# Replacements in a minibinder against a DUF4440 protein

The target was a DUF4440 domain-containing protein from Bacteroidota.

Target sequence: MKKIFFNLILIFFTTLVFSQDNKALESQIVKQWMDYSKAFEYKDYERIASHFVYPAIFNNSTPIIVKDKKMMIKAYKSVRENVQKDYKYSLIDEWKLINVTNDFLILDAQYSRYNGDYKQILSGRGLYFYRKVNGNWLLKEVTTVIQNEL

Starting binder sequence: EEAEDLTSEDLAEVARVLRRRRLDDDDDDDDDDDIDDILKALQKAKKKGKPKYYDDDGEPDLSGDFPP

Structure prediction before any mutation:
Amino acid sequence: MKKIFFNLILIFFTTLVFSQDNKALESQIVKQWMDYSKAFEYKDYERIASHFVYPAIFNNSTPIIVKDKKMMIKAYKSVRENVQKDYKYSLIDEWKLINVTNDFLILDAQYSRYNGDYKQILSGRGLYFYRKVNGNWLLKEVTTVIQNEL
Amino acid sequence: EEAEDLTSEDLAEVARVLRRRRLDDDDDDDDDDDIDDILKALQKAKKKGKPKYYDDDGEPDLSGDFPP
């Protein structure tokens, strides 16, 4: 009886661990995205640049390559200075994590931007391409799906 | 050159994985719209032409409707 009960507990824990691994990875990636978004909100360009692996790619009208942290700090300083003039903060509203390979994830994120009166001023959807580099998930590429000013 | 090869190969790999998942999933219609949106965004990026490096003069311009 003791042996059978122990084996059932072990099987139950093993199942929980596998389910928790998938949920834990999604939670980790979303938290990393939120930290990146918070760094953008706070104009912490060093912290923004630390989220990326280089060279990093942005898919605009023409794909743009940012070769290193120094250039990323410069790029995001320009982006942040030209963000919606009333911008105060962002939220992630909805997301889906797509497991491409063991070293390659896509976060499909729907986000929103707000002004100082808690009014939504933008909605958007982006693809955030993460690569695992030395055990760390870092942004390699960002692709805008849609972005609507309100 | 090397950045061009990396971005092209990455996008092709993602498109192959997503197309394979769509073919293997006959019963799930709710996820097909999201996969179609992703595939359209990837195909649009593939058609955009040669990548350019962001330079010391701030060109190409990344500001405006650029996502976070």
């Amino acid at each position: 009886m003791k042996k059978i009960f122990f084996n059932l507990i072990l099987i139950f824990f093993t199942t929980l661990v596998f389910s928790q691994d998938n949920k834990a990875l999604e939670s980790q990636i979303v938290k990393q995205w939120m930290d990146y978004s918070k760094a953008f909100e706070y104009k912490d360009y060093e912290r923004i640049a630390s989220h990326f692996v280089y060279p990093a790619i942005f898919n605009n009208s023409t794909p743009i390559i940012v070769k290193d942290k120094k250039m990323m700090i410069k790029a995001y300083k320009s982006v942040r200075e030209n963000v919606q003039k009333d911008y105060k903060y962002s939220l992630i509203d909805e997301w889906k994590l797509i497991n491409v390979t063991n070293d390659f994830l896509i976060l499909d994120a729907q986000y929103s931007r707000y002004n100082g009166d808690y009014k939504q001023i933008l909605s958007g959807r982006g693809l955030y391409f993460y690569r695992k580099v030395n055990g760390n998930w870092l942004l390699k590429e960002v692709t805008t799906v849609i972005q609507n000013e309100l | 050159e090397e950045a061009e090869d990396l971005t092209s190969e990455d996008l092709a790999e993602v498109a192959r994985v997503l197309r394979r998942r769509r073919l293997d999933d006959d019963d799930d219609d709710d996820d097909d719209d999201d996969i179609d949106d992703i595939l359209k965004a990837l195909q649009k990026a593939k058609k955009k032409g040669k990548p350019k490096y962001y330079d010391d003069d701030g060109e190409p311009d990344l500001s405006g409707d650029f996502p976070p």

Every structure and binding outcome described here was computed, not measured.

## Round 1

T7→L/P51→V/F66→Y/P67→H left predicted affinity essentially unchanged. The binder's Y66 kept its contact with target F58 and gained hydrogen bonds, while H67 engaged target F40, V79, V83 and R113, where proline had made only glancing contact. However, salt bridges to target K96 and R125 were lost elsewhere, which may have offset these gains. The starting design remained the template, the best design so far and the basis for the next round.

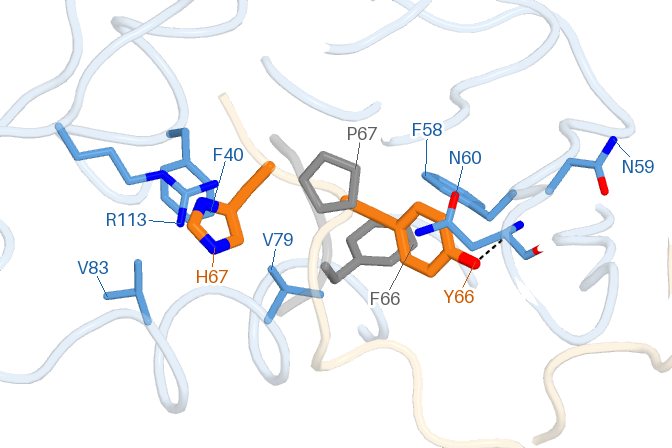
F66→Y/P67→H near target F40, F58, V79 and R113, with old side chains gray, new ones orange and target residues blue. In every panel, a dashed line is a polar contact in that particular model; the discussion ignores those that don't recur across predictions.

## Round 2

With K50→E/D55→Y/S63→T, predicted affinity fell sharply, and the template was kept. Binder S63 had rested against target N82, whereas K50 and D55 had only grazed the target. The variant could not be placed reliably, so its contacts offered no explanation.

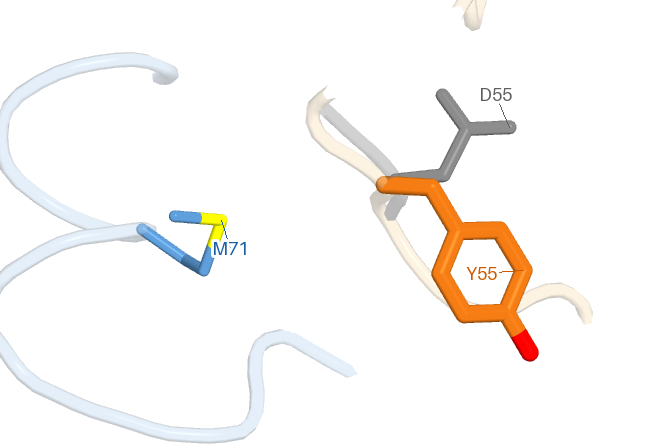
D55→Y beside target M71.

## Round 3

D55→N/L62→E/P68→G was computed to be unfavorable and was discarded. In the template, L62 lay against target I64, and P68 against target Y111. Charging the first position and stripping the ring from the second plausibly weakened these nonpolar contacts, but again the binder's placement was too uncertain to tell.

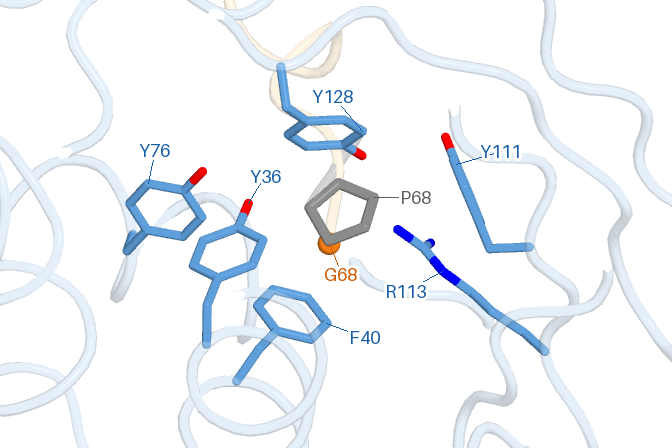
P68→G near target Y36, F40 and Y111.

## Round 4

Predicted affinity rose with E4→A/D65→V/F66→I/P67→G, which became the template. Binder D65 had hardly reached the target, but V65 settled against target F58 and N60 and made a backbone hydrogen bond to T144. Binder I66 retained target F58 and V79 and added Y76, and the backbone of I66 and G67 bonded to target R113, Q147 and Y36.

Branched hydrophobic side chains followed by a flexible glycine may have helped the tail fit this aromatic surface, although no single replacement could be credited.

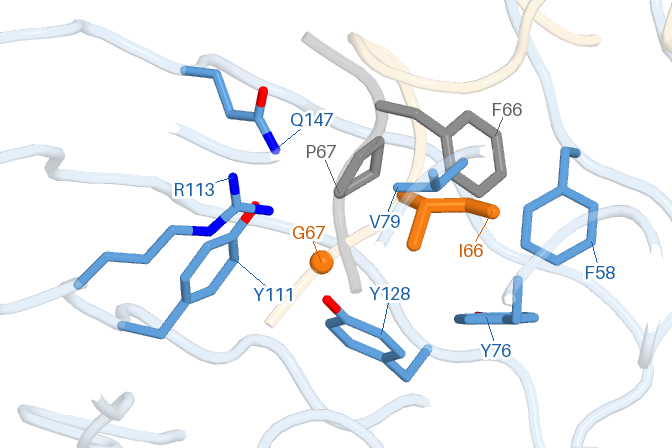
F66→I/P67→G among target F58, Y76, V79 and R113.

## Round 5

D5→M/A45→L/K48→R produced a large increase in predicted affinity and was carried forward. At binder position 5, a salt bridge with target K140 gave way to packing against I57 and P63. Binder L45 reached target N59 and F129, where alanine had made little contact. Binder R48 traded lysine's hydrogen bond to target N60 for one to N59 and added a salt bridge with E141.

The gain probably reflected some combination of more buried nonpolar surface and arginine's ability to engage several polar partners.

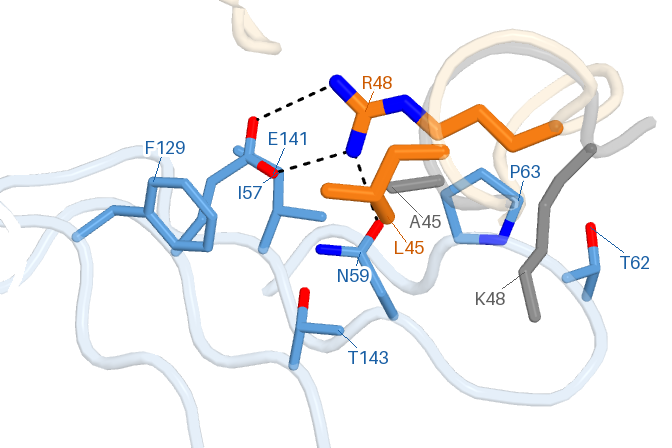
A45→L/K48→R with target N59, P63, F129 and E141.

## Round 6

The modelled interface deteriorated with G49→V/E59→S/V65→N/P68→A, so the template stood. Binder S59 lacked glutamate's salt bridge with target K74. Binder A68 still touched target Y36 and F40 but gave up proline's packing against W33, S37, S90 and Y111, and binder N65 placed a polar amide against target F58. Any of these could have outweighed the new contact between binder V49 and target T62.

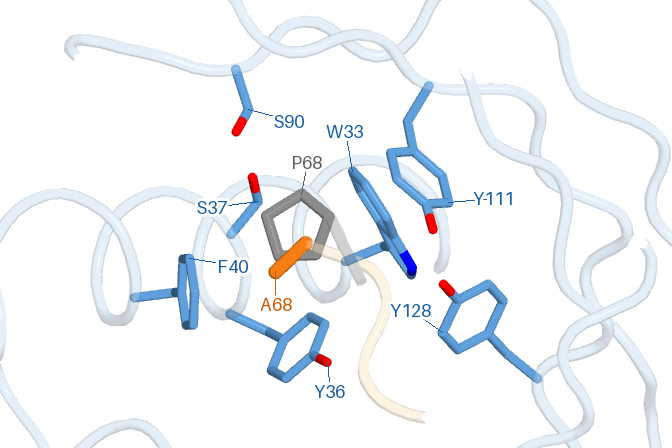
P68→A with target W33, Y36, F40 and Y111.

## Round 7

D10→G/K50→N/D61→A was computed to be strongly unfavorable and was dropped. The salt bridge from binder D10 to target R131 disappeared, as did the backbone hydrogen bonds from K50 and D61 to target T62 and N60. Glycine also tends to destabilize helices, so it may have loosened the binder's first helix, where position 10 sat.

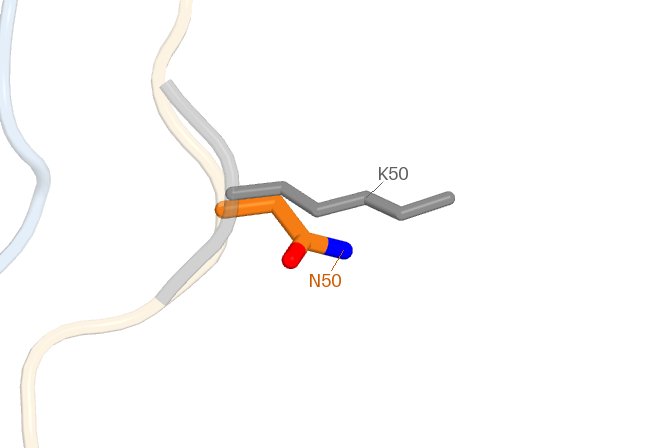
K50→N, with no target residue near enough to be drawn.

## Round 8

Predicted affinity held about steady with Q43→E/G49→P/K50→P, and the template was not replaced. Binder position 43, in the second helix, had no stable target contact in either form. In the following loop, P49 packed against target T62 and P63, while P50 lost the backbone hydrogen bond to T62. The loop appeared to tolerate stiffening without profiting from it.

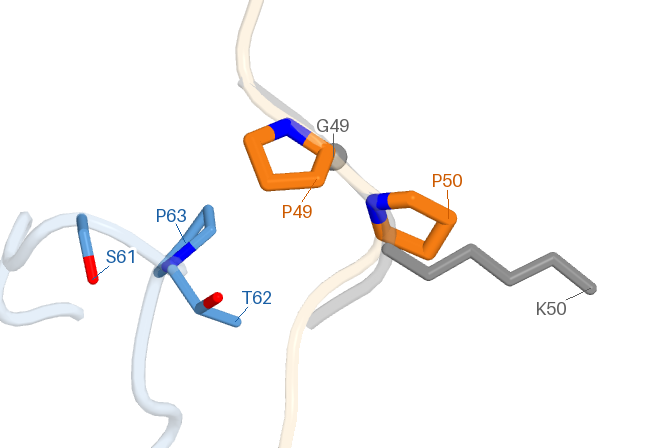
G49→P/K50→P alongside target S61, T62 and P63.

## Round 9

The modelled interface improved with V14→A/K52→V/G58→L, giving a new template. Binder A14 kept target V100 but no longer packed against F104 and I106, and binder L58 found no lasting partner. Binder V52 preserved the backbone pairing with target P63 and I65. Nearby, binder D56 took over from D55 in a salt bridge with target K74.

These contacts did not clearly explain the gain. One possibility is that valine, which favors extended conformations, steadied the strand-like pairing.

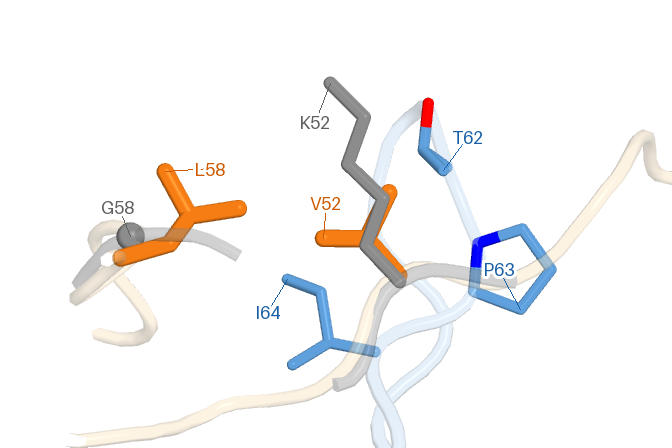
K52→V/G58→L with target T62, P63 and I64.

## Round 10

A4→L/D55→Y/E59→D/L62→M decreased predicted affinity and was not retained. Binder L4 and Y55 gained packing, and M62 kept leucine's partners, target F58 and I64. However, binder D59, one methylene shorter than glutamate, lost target K74. The backbone pairing also rearranged: binder V52 released target P63 and I65, while binder Y53 and Y55 bonded to I65. The shifted register or the missing salt bridge may have cost more than the packing returned.

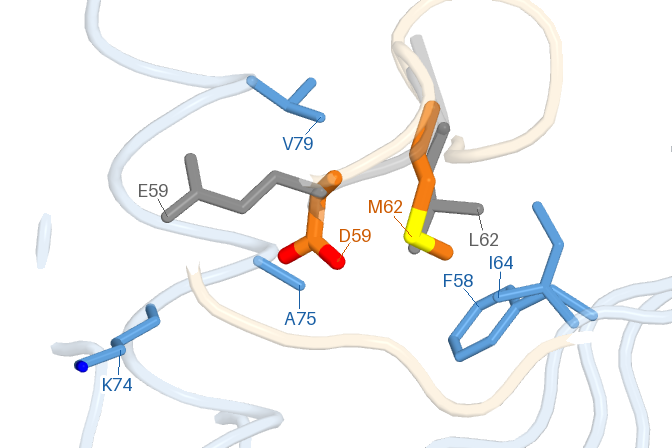
E59→D/L62→M with target F58, I64 and K74.

## Round 11

D31→E/D37→E/I38→A was computed to be roughly neutral, leaving the template in place. All three sat in the binder's second helix. E31 maintained the salt bridge with target K96, but E37 lost the one with target R125, and A38 only brushed target D108 and L127, where isoleucine had packed. That such losses mattered so little suggested that positions 37 and 38 carried little of the interface.

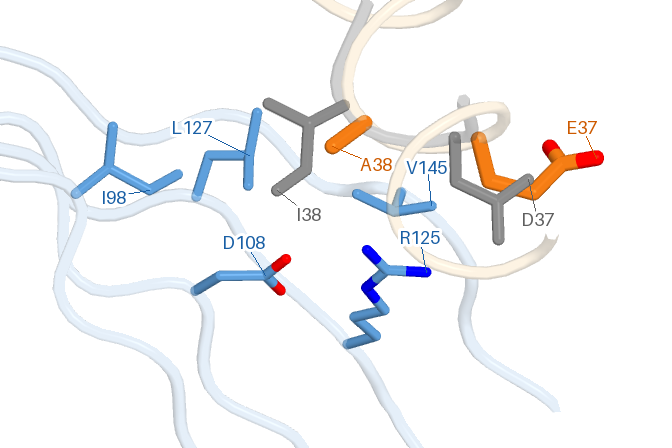
D37→E/I38→A facing target D108, R125 and L127.

## Round 12

T7→P/D34→Q/G64→A made no appreciable difference to predicted affinity and was not adopted. Binder Q34 replaced a like-charge encounter with target E94 by a hydrogen bond, but surrendered the salt bridge with target R125, perhaps an even trade. Binder position 7 still had no steady partner, and A64 kept the backbone hydrogen bond to target T144.

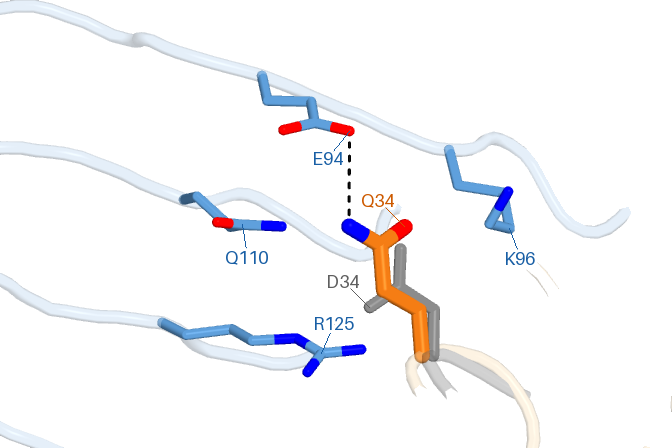
D34→Q near target E94, K96 and R125.

## Round 13

Predicted affinity fell steeply with L6→V/A14→S/I66→S, and the template was unchanged. Binder V6 kept leucine's partners, but S14 lost target V100. Binder S66 abandoned target F58, Y76 and V79 and instead hydrogen-bonded to Y111, Y128 and T144. Such bonds must compete with water and probably could not make up for the lost hydrophobic packing, though the replacements were not tested separately.

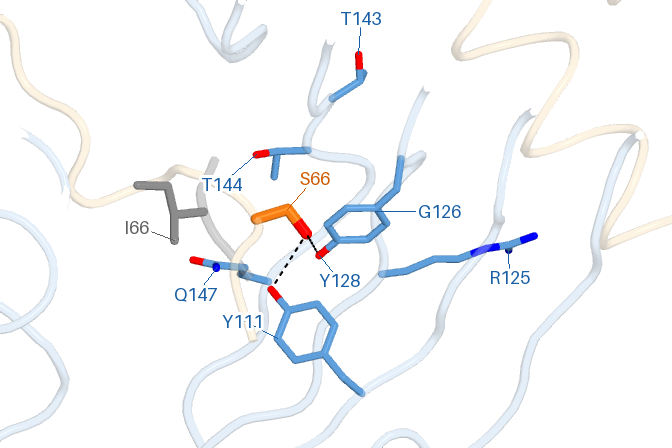
I66→S with target Y111, Y128 and T144.

## Round 14

With I38→W/R48→Y/P68→V, the modelled interface deteriorated greatly, and the variant was set aside. Binder Y48 merely skimmed target S61, losing arginine's hydrogen bond to N59, packing against P63 and salt bridge with E141. Binder V68 kept most of proline's partners, and W38 contacted target I98 and D108. Losing arginine seemed the likeliest cause, although tryptophan's bulk or the missing proline ring could have contributed.

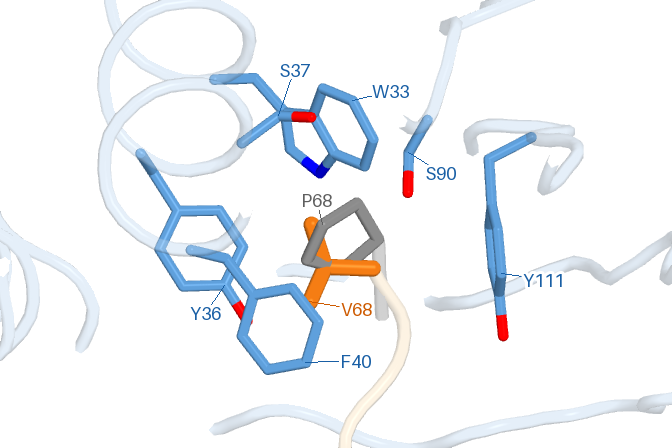
P68→V with target W33, Y36, F40 and S90.

## Round 15

R21→I/Y54→T/G64→Y/G67→I lowered predicted affinity, so the template stayed. Binder I21 lost arginine's hydrogen bond to the backbone of target L97. Binder T54 remained paired with target I65 but packed against V66 in place of I64, K74 and A75. In the tail, Y64 lost the backbone bond to target T144, and I67 lost those to target Y36 and Y128 while gaining other contacts. Both glycine positions had accepted side chains earlier, so any penalty there probably depended on the particular residue or its surroundings.

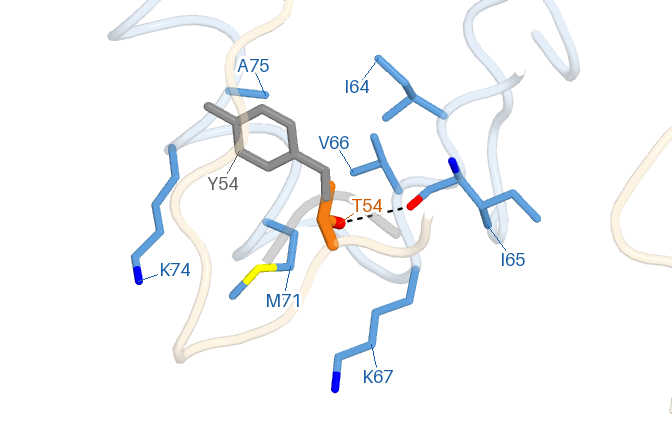
Y54→T beside target I64, I65, V66, K74 and A75.

## Round 16

A large decrease in predicted affinity followed L6→H/L18→H/K50→P, which was rejected. Binder L6 had nestled against target F104, F129 and E141, and binder L18 against target I98. Neither histidine held a stable contact, and the binder shifted on the target. Since K50→P had been tolerated in round 8, polar rings at these largely hydrophobic sites were the more plausible cause.

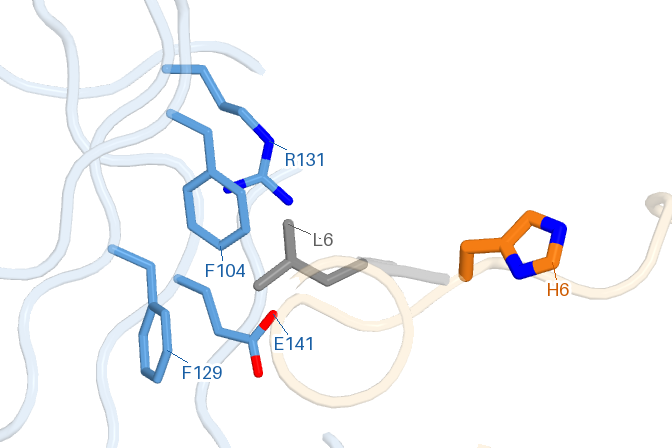
L6→H near target F104, F129, R131 and E141.

## The resulting design

The best design was the template from round 9, with predicted affinity far above that of the start. It combined E4→A/D65→V/F66→I/P67→G, D5→M/A45→L/K48→R and V14→A/K52→V/G58→L.

Final binder sequence: EEAAMLTSEDLAEAARVLRRRRLDDDDDDDDDDDIDDILKALQKLKKRGKPVYYDDDLEPDLSGVIGP

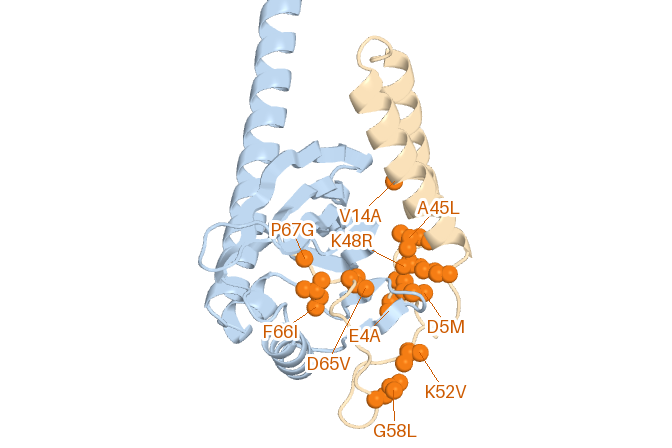
The whole final complex, with the target pale blue, the binder pale orange and side chains that differ from the start as orange spheres.

## What this target wants from a binder

Because replacements always came in groups, preferences at single positions are inferences. The predictions favored a hydrophobic binder tail, with V65 and I66 against the target patch around F58, Y76 and V79, a glycine at 67, and P68 against target W33, Y36 and F40. They also favored nonpolar side chains at binder M5, L6, L18 and L45, which together covered target I57, P63, I98, F104 and F129.

Among polar contacts, the predictions favored binder R48 engaging target N59 and E141, D10 facing target R131, and E59 reaching target K74, along with backbone pairing of binder V52 and Y54 along target P63 to I65. Binder positions 7, 31, 34, 37 and 43 appeared permissive, and 38 tolerated alanine.

The predictions disfavored designs that put histidine at binder positions 6 and 18, placed small polar residues at 65 or 66, replaced P68, or removed the salt bridges at 10, 48 or 59. Extra contacts elsewhere did not rescue predicted affinity in designs that gave up these features.